User: The target is an archease domain-containing protein from Archaea.

Target sequence: MSYWTLETKADIGICAFSDTLPNLFRELTIGMMSLLMPPEQARKLNQIPRNTAQWNSEINNSLSDYESLLLVWLEEVLYKLEVEGKFLVDSQFMIQPNGTTLTCQAQVSYVDGDLVSRDLEIKAVTSHELLIKNLRSDEVFISPDTAIPEMCGPAWIGNVIFDI

Starting minibinder: LPDPVAAQGSGFSLFLARTRRGKTWLMLTRPFTFSKAIRLPRPYTELTFDDAWDAVLAAGVLDDEDLRALEPVLRRFMAKLDAARRRQ

The predicted pose of the binder on its target:
Amino acid sequence: MSYWTLETKADIGICAFSDTLPNLFRELTIGMMSLLMPPEQARKLNQIPRNTAQWNSEINNSLSDYESLLLVWLEEVLYKLEVEGKFLVDSQFMIQPNGTTLTCQAQVSYVDGDLVSRDLEIKAVTSHELLIKNLRSDEVFISPDTAIPEMCGPAWIGNVIFDI
Amino acid sequence: LPDPVAAQGSGFSLFLARTRRGKTWLMLTRPFTFSKAIRLPRPYTELTFDDAWDAVLAAGVLDDEDLRALEPVLRRFMAKLDAARRRQ
């Protein structure tokens, strides 16, 4: 499992790799949060008291549109931060169909956002180059970021771009 | 490989990346701290724990405390790789 910041073509983004879809959501979520603070603040996160909660997102009219689910979920995470002052620091996911919806149930850990110094603001999660793919053994992912090696499947791959 | 090879624990996430030409990388992530692609000296079919451990040491991204925390996670990663190799 891994996430990498992107530096090509777009404002800023995250590209992530994982063994499962829930773990991919975790990497993309943590990657987004990591963009918001300088490294010195990131090293001190463990010193801030944590709270736990369950946060949920869902989409209708598809049981497999993981890109749309991710977009809705990451926007919820930004809402929790900007409106409720809850800075997510960890998450575990259950992603499954429920009737006619696709649901994302997250057990999260968060800290008081007023205690986290931030040097970047994300205005929106975009659909530009939004990707979730279960890469098969005979498929290859090539990132425009030269720090990210070419990768053969099997792997879950995620890519998301943010407006800042 | 029949499944992705990954492990996590002690604040680390490990993932095996390989190219079409057989280059092998350990993708090492510490949430909120860094992500590093560590080139491995052998194809996944021949990779040993010592190969991966020596590559992590050579990368120079971890202090002794972090290395002690990583070791059991890397052993679990290598066990998953062994299991995946036996199924191929």

All structures and binding effects discussed here are computed predictions, not experimental measurements.

What happens with methionine in place of the binder's Arg30?

Advisor: It scores below the starting design. Arg30, on the third strand, has no stable partner on the target, and methionine only grazes the target's Tyr3. Elsewhere, binder Arg18 loses its packing against target Cys152 and its hydrogen bond to the Gly153 backbone, so the cost may be indirect. The start remains the working design.

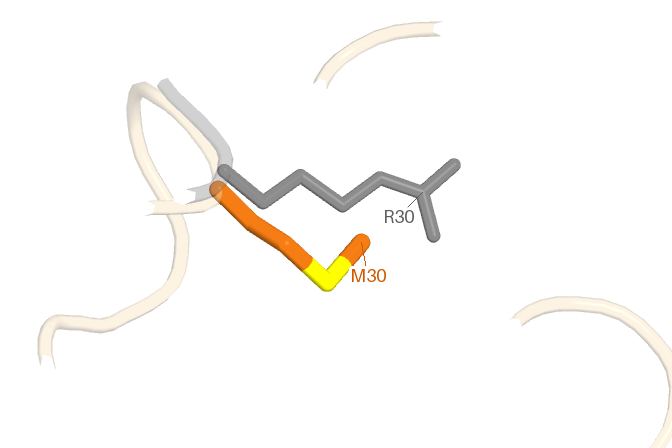
Methionine in place of Arg30, with the old side chain gray and the new one orange; target residues, blue in close-ups, are too distant to appear here. Here and below, any dashes link polar atoms that lie close in one sampled model; a bond that most other predictions lack is treated as absent in the text.

User: What about alanine in place of Thr33, together with arginine in place of Leu57?

Advisor: Computed binding goes up, and both mutations enter the working design. Neither position 33, on the fourth strand, nor position 57, in the first helix, steadily touches the target before or after, and binder Met27 loses contact with target Phe17. The contacts don't explain the gain, and neither mutation can take the credit alone.

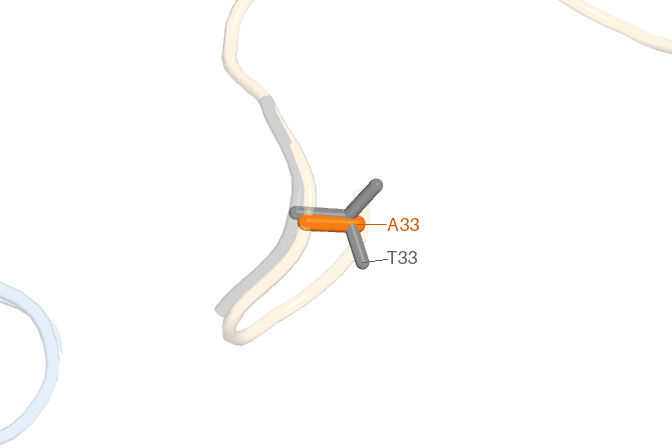
Alanine in place of Thr33, with no target residue near enough to show.

User: And leucine in place of Ala17, with glycine in place of Phe32?

Advisor: The pair is predicted to be very damaging, and no reliable bound arrangement emerges. In the working design, Ala17 on the second strand rests against target Met151, while the loop residue Phe32 sits among the target's Ile30, Met33, Ser34, Met37, Leu45 and Val89. Leucine may crowd the first site and glycine may leave the second, largely hydrophobic one empty, but this design cannot separate the effects.

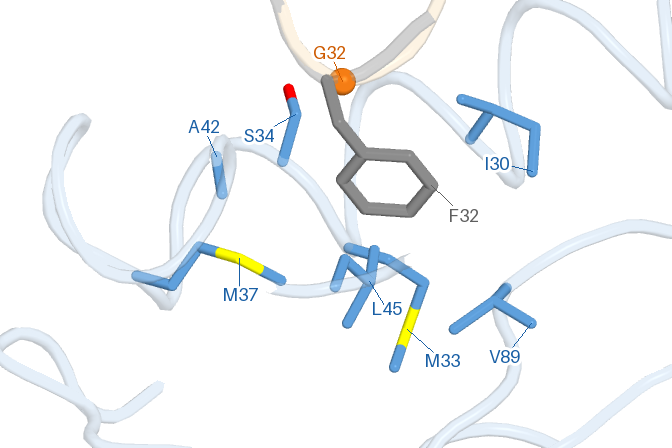
Glycine in place of Phe32, overlaid on the working design's pose beside target Ile30, Met33, Met37, Leu45 and Val89.

User: How does asparagine in place of Asp3 fare?

Advisor: It is predicted to be tolerated, with essentially no change, so the working design keeps aspartate. Either loop residue only brushes target Pro154, which suggests that the negative charge is dispensable here.

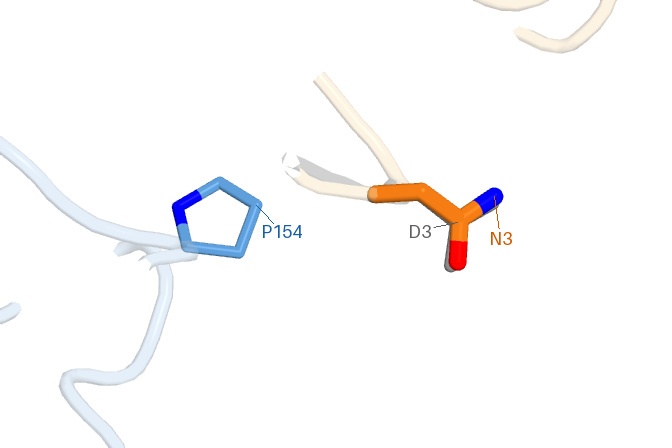
Asparagine in place of Asp3, near target Pro154.

User: What about threonine in place of Gln8 and leucine in place of Ser13?

Advisor: Computed binding goes down sharply, and the binder's placement becomes uncertain. Gln8, on the first strand, lightly touches target Asn23 and Arg26, and Ser13, on the second, lies at the edge of target Arg26 and Glu27. A shorter side chain at 8 or a greasy one at 13 may suit this polar patch poorly; either or both could be responsible.

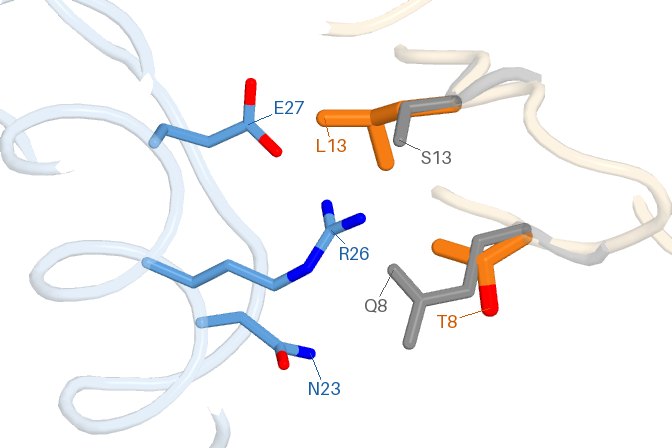
Threonine in place of Gln8 and leucine in place of Ser13, overlaid on the working design's pose near target Asn23, Arg26 and Glu27.

User: What does tryptophan in place of Asp3 do?

Advisor: It scores about level with the working design and is not carried forward. The large ring lies against target Pro154 more fully than aspartate does, but binder Leu1 loses its backbone hydrogen bond to target Ser137, and binder Arg18 its packing with target Cys152. These changes may cancel out.

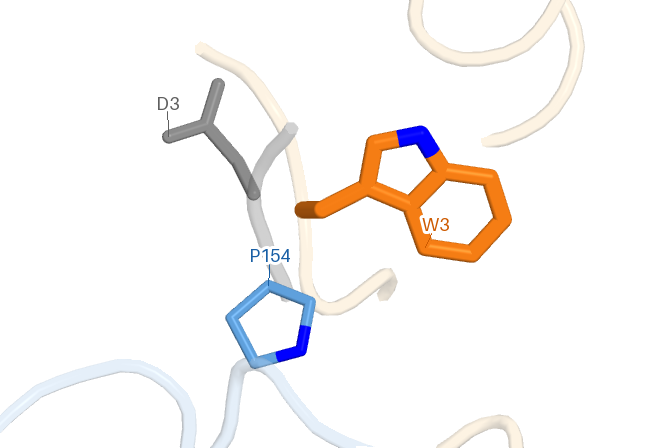
Tryptophan in place of Asp3, beside target Pro154.

User: And tyrosine in place of Lys80?

Advisor: The calculation strongly disfavors it. Lys80, in the second helix, only just reaches target Asp19, and the tyrosine variant has no dependable pose. Losing a positive charge near that acid or adding a bulky ring might matter, but so faint a contact hardly explains so large a drop.

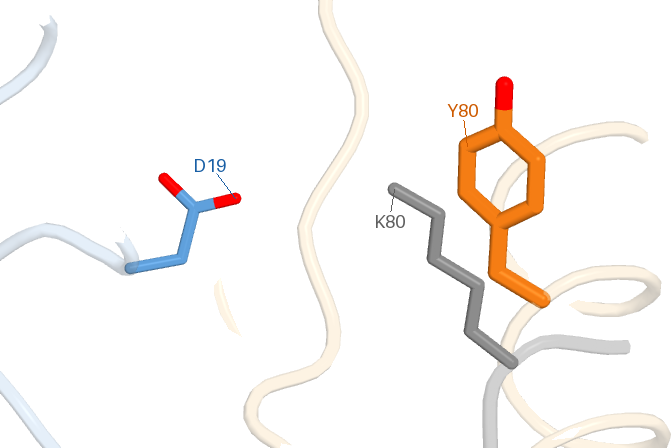
Tyrosine in place of Lys80, with target Asp19.

User: How about arginine in place of Thr29?

Advisor: This design scores far below the working design. Thr29, on the third strand, skims target Glu27, whereas arginine presses against it and forms a salt bridge. However, the new positive charge also lies near target Arg26, and binder Met27 loses contact with target Pro149. Repulsion and disturbed packing plausibly outweigh the salt bridge.

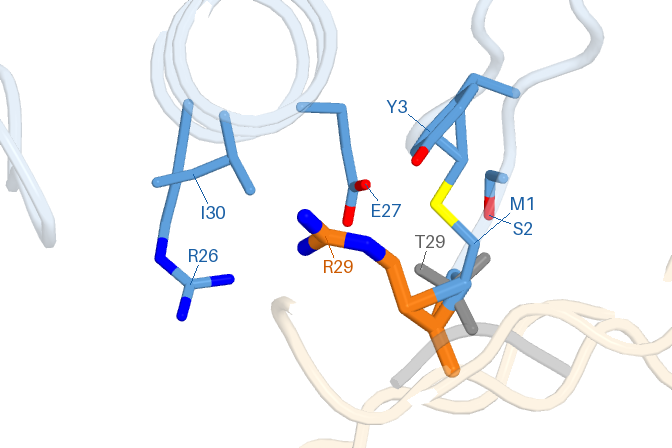
Arginine in place of Thr29, with target residues including Tyr3, Arg26, Glu27 and Ile30.

User: What happens with lysine in place of Thr19?

Advisor: It is predicted to be severely damaging. Thr19, on the second strand, lies against target Glu150. Lysine might seem a natural partner for that acid, yet the variant cannot be placed with confidence. Threonine's compact, branched side chain suits strands and may support a fit that long, flexible lysine does not.

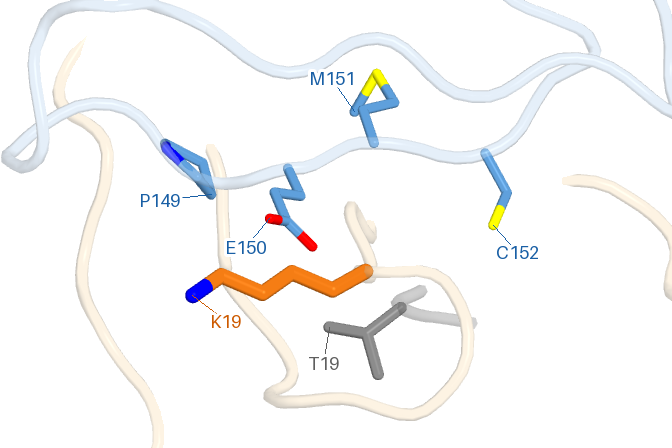
Lysine in place of Thr19, alongside target Pro149, Glu150, Met151 and Cys152.

User: And glutamine in place of Ala37?

Advisor: Computed binding goes down a great deal. Ala37, on the fourth strand, lightly meets target Ala147 and Pro149, while glutamine holds no lasting contact. Binder Met27 trades target Pro149 for Phe17, and binder Arg20 loses its backbone hydrogen bond to target Glu150, although binder Leu1 gains contact with target Pro154. The longer side chain may unsettle the surrounding fit.

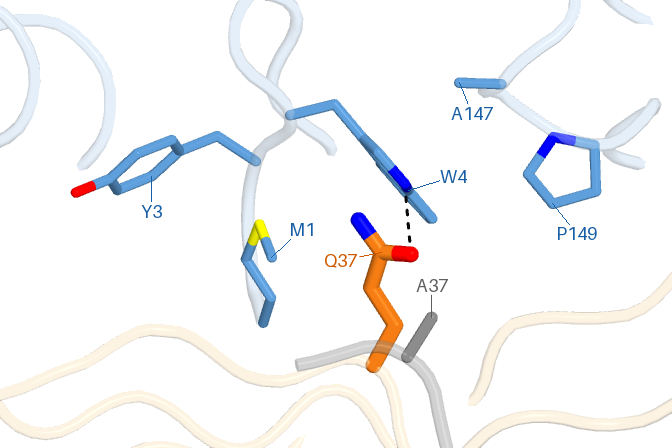
Glutamine in place of Ala37, with target Met1, Tyr3, Trp4, Ala147 and Pro149.

User: What about glutamate in place of Lys23?

Advisor: It is favored by the calculation and joins Ala33 and Arg57 in the working design. Neither residue at this third-strand position steadily contacts the target. Binder Gln8 now leans on target Arg26 and hydrogen-bonds to it, and binder Leu1 exchanges its hydrogen bond to target Ser137 for packing. Binder Arg18 loses its packing with target Cys152 and its bond to Gly153. The charge reversal may act indirectly, but these mixed changes give no clear cause.

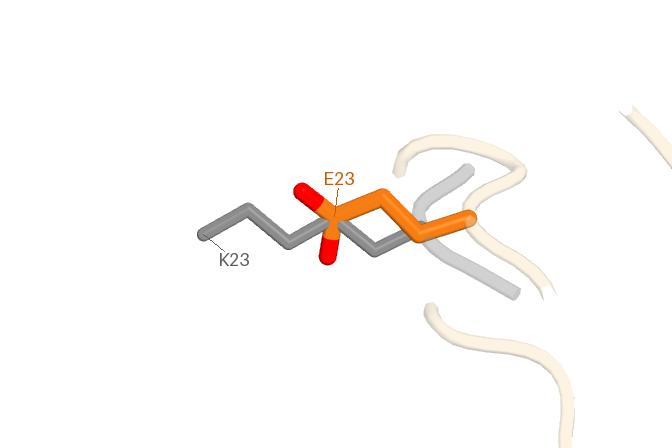
Glutamate in place of Lys23, with no target residue close enough to draw.

User: What does glycine in place of Phe32 do on its own?

Advisor: It is predicted to bind worse. Phe32 nestles among target Ile30, Met33, Ser34, Met37, Ala42, Leu45, Phe87 and Val89, whereas glycine merely brushes Ser34, Pro39 and Ala42. Binder Gln8 loses its packing against target Arg26, binder Ser13 its hydrogen bond to that residue, and binder Asp63 its salt bridge to target Arg43. Emptying the hydrophobic pocket is the likely cost.

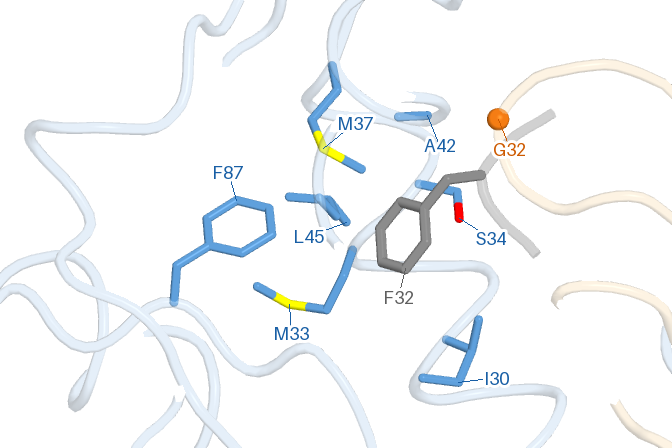
Glycine in place of Phe32, facing target residues including Ile30, Met33, Met37, Leu45 and Phe87.

User: And leucine in place of Phe32?

Advisor: That scores far below the working design. Leucine still meets target Ile30, Met33, Ser34, Met37 and Leu45, but gives up Ala42, Phe87 and Val89, and the salt bridge from binder Asp63 to target Arg43 again disappears. The pocket seems to prefer the aromatic ring, though the contacts don't explain why leucine costs more than glycine.

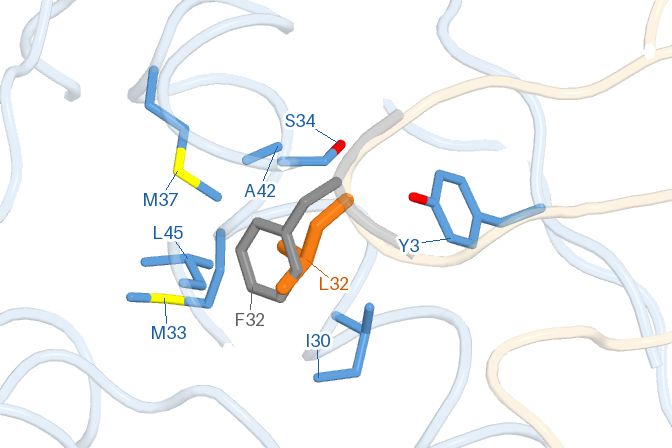
Leucine in place of Phe32, among target residues including Ile30, Met33, Ser34, Met37 and Leu45.

User: How does glutamate in place of Asp3 fare?

Advisor: The mutation is predicted to be advantageous and becomes part of the working design. Like aspartate, glutamate only grazes target Pro154. Binder Arg18 regains its hydrogen bond to the target's Gly153 backbone, while binder Leu1, Gln8 and Pro31 lose packing with target Ser137, Arg26 and Ile30, respectively. Since asparagine and tryptophan make little difference, a negative charge with longer reach may help, but no direct contact confirms this.

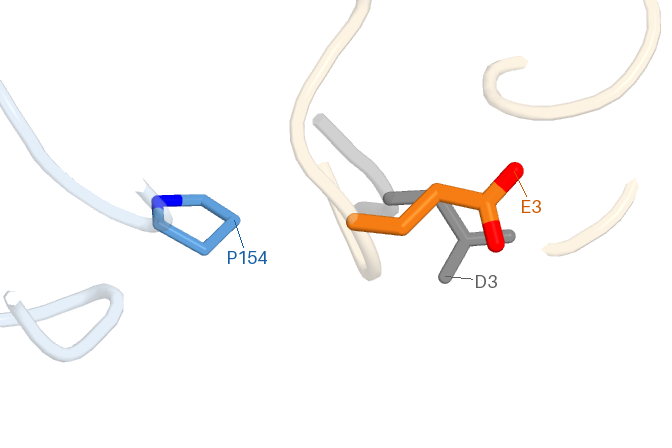
Glutamate in place of Asp3, next to target Pro154.

User: What about histidine in place of Arg30?

Advisor: Computed binding goes down. Neither side chain has a consistent target partner, but binder Gln8 loses its hydrogen bond to target Arg26, and binder Phe32 its contact with target Phe87. With methionine also disfavored, arginine may support the interface indirectly.

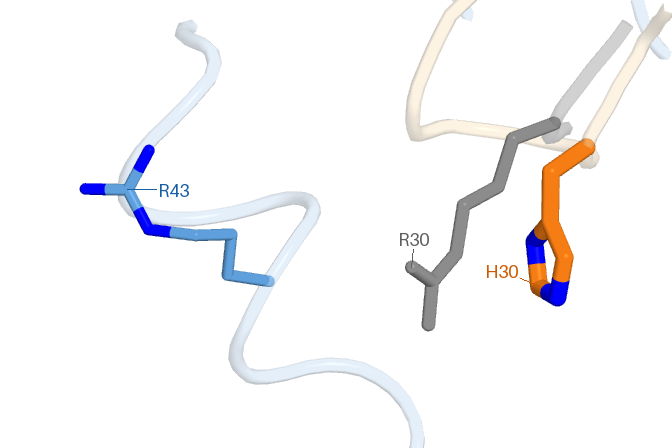
Histidine in place of Arg30, with target Arg43.

User: And leucine in place of Ala37?

Advisor: It is disfavored by the calculation. Alanine sits snugly against target Pro149 in the working design, while leucine only skims Ile148 and Pro149. As with glutamine, binder Met27 shifts from target Pro149 to Phe17, and binder Arg20 loses its backbone bond to target Glu150. The bond from binder Gln8 to target Arg26 also goes, and new packing by binder Leu1 and Arg18 apparently fails to compensate. Both replacements suggest that this position needs a small residue.

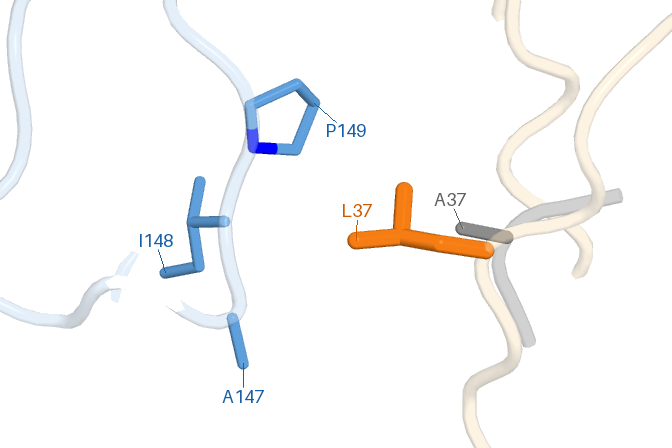
Leucine in place of Ala37, beside target Ala147, Ile148 and Pro149.

User: What happens with asparagine in place of Arg20 and tryptophan in place of Asp66?

Advisor: The design is predicted to bind worse, so neither mutation is kept. The loop residue Arg20 lies along target Val140, Glu150 and Cys152, making a salt bridge and a backbone hydrogen bond with Glu150; asparagine scarcely reaches them. In the second helix, tryptophan meets target Arg43 where Asp66 has no regular contact, and binder Pro31 regains target Ile30. Losing the arginine's interactions is a plausible cause, but the mutations are not tested separately.

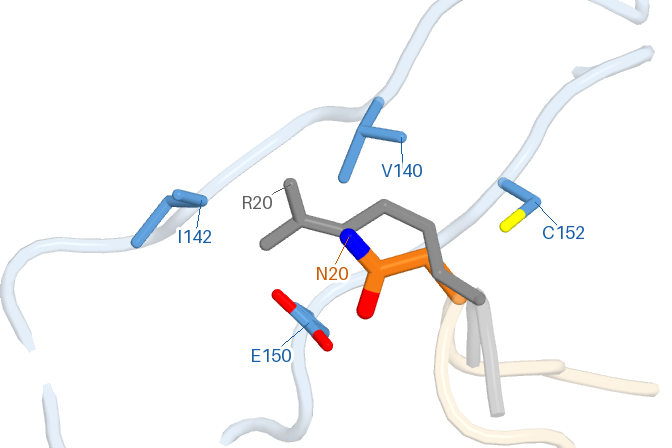
Asparagine in place of Arg20, with target Val140, Ile142, Glu150 and Cys152.

User: Which design is best overall, and what does this target want from a binder?

Advisor: The best carries glutamate in place of both Asp3 and Lys23, alanine in place of Thr33 and arginine in place of Leu57. It scores far above the start, with a confidently predicted interface.

Final sequence: LPEPVAAQGSGFSLFLARTRRGETWLMLTRPFAFSKAIRLPRPYTELTFDDAWDAVRAAGVLDDEDLRALEPVLRRFMAKLDAARRRQ

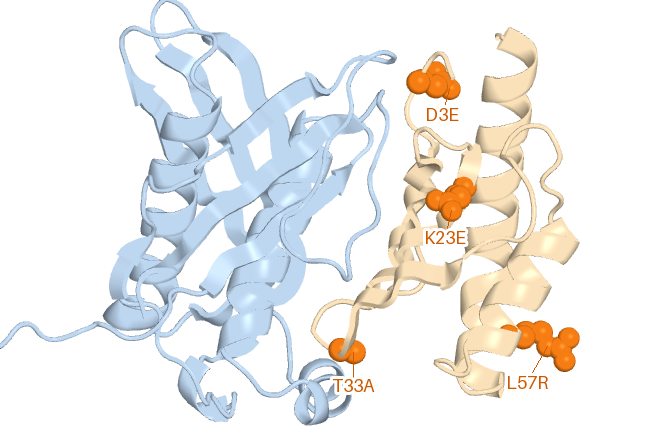
The final complex, with the target pale blue, the binder pale orange and the side chains that differ from the start as orange spheres.

The predictions favor phenylalanine at binder position 32, filling the hydrophobic pocket around target Ile30, Met33, Met37, Leu45, Phe87 and Val89. They also favor a close fit along the target's loop from Pro149 to Gly153. There the binder offers backbone pairing from Arg18 to Cys152, threonine at 19 and arginine at 20 against Glu150, and a small alanine at 37 that joins Trp25 and Met27 around Pro149. Binder Phe15 and Ala17 cover target Met151, though neither is tested alone.

Polar binder residues appear to suit the charged patches: Gln8 and Ser13 by target Arg26 and Glu27, and Asp63 opposite target Arg43. The calculation also prefers keeping the binder's Arg30 and Lys80, along with Glu3, Glu23 and the Ala33 and Arg57 pair, all with little or no direct contact. In the binder, it disfavors shrinking Phe32, enlarging Ala37, and placing lysine at 19 or arginine at 29, even with a target acid nearby.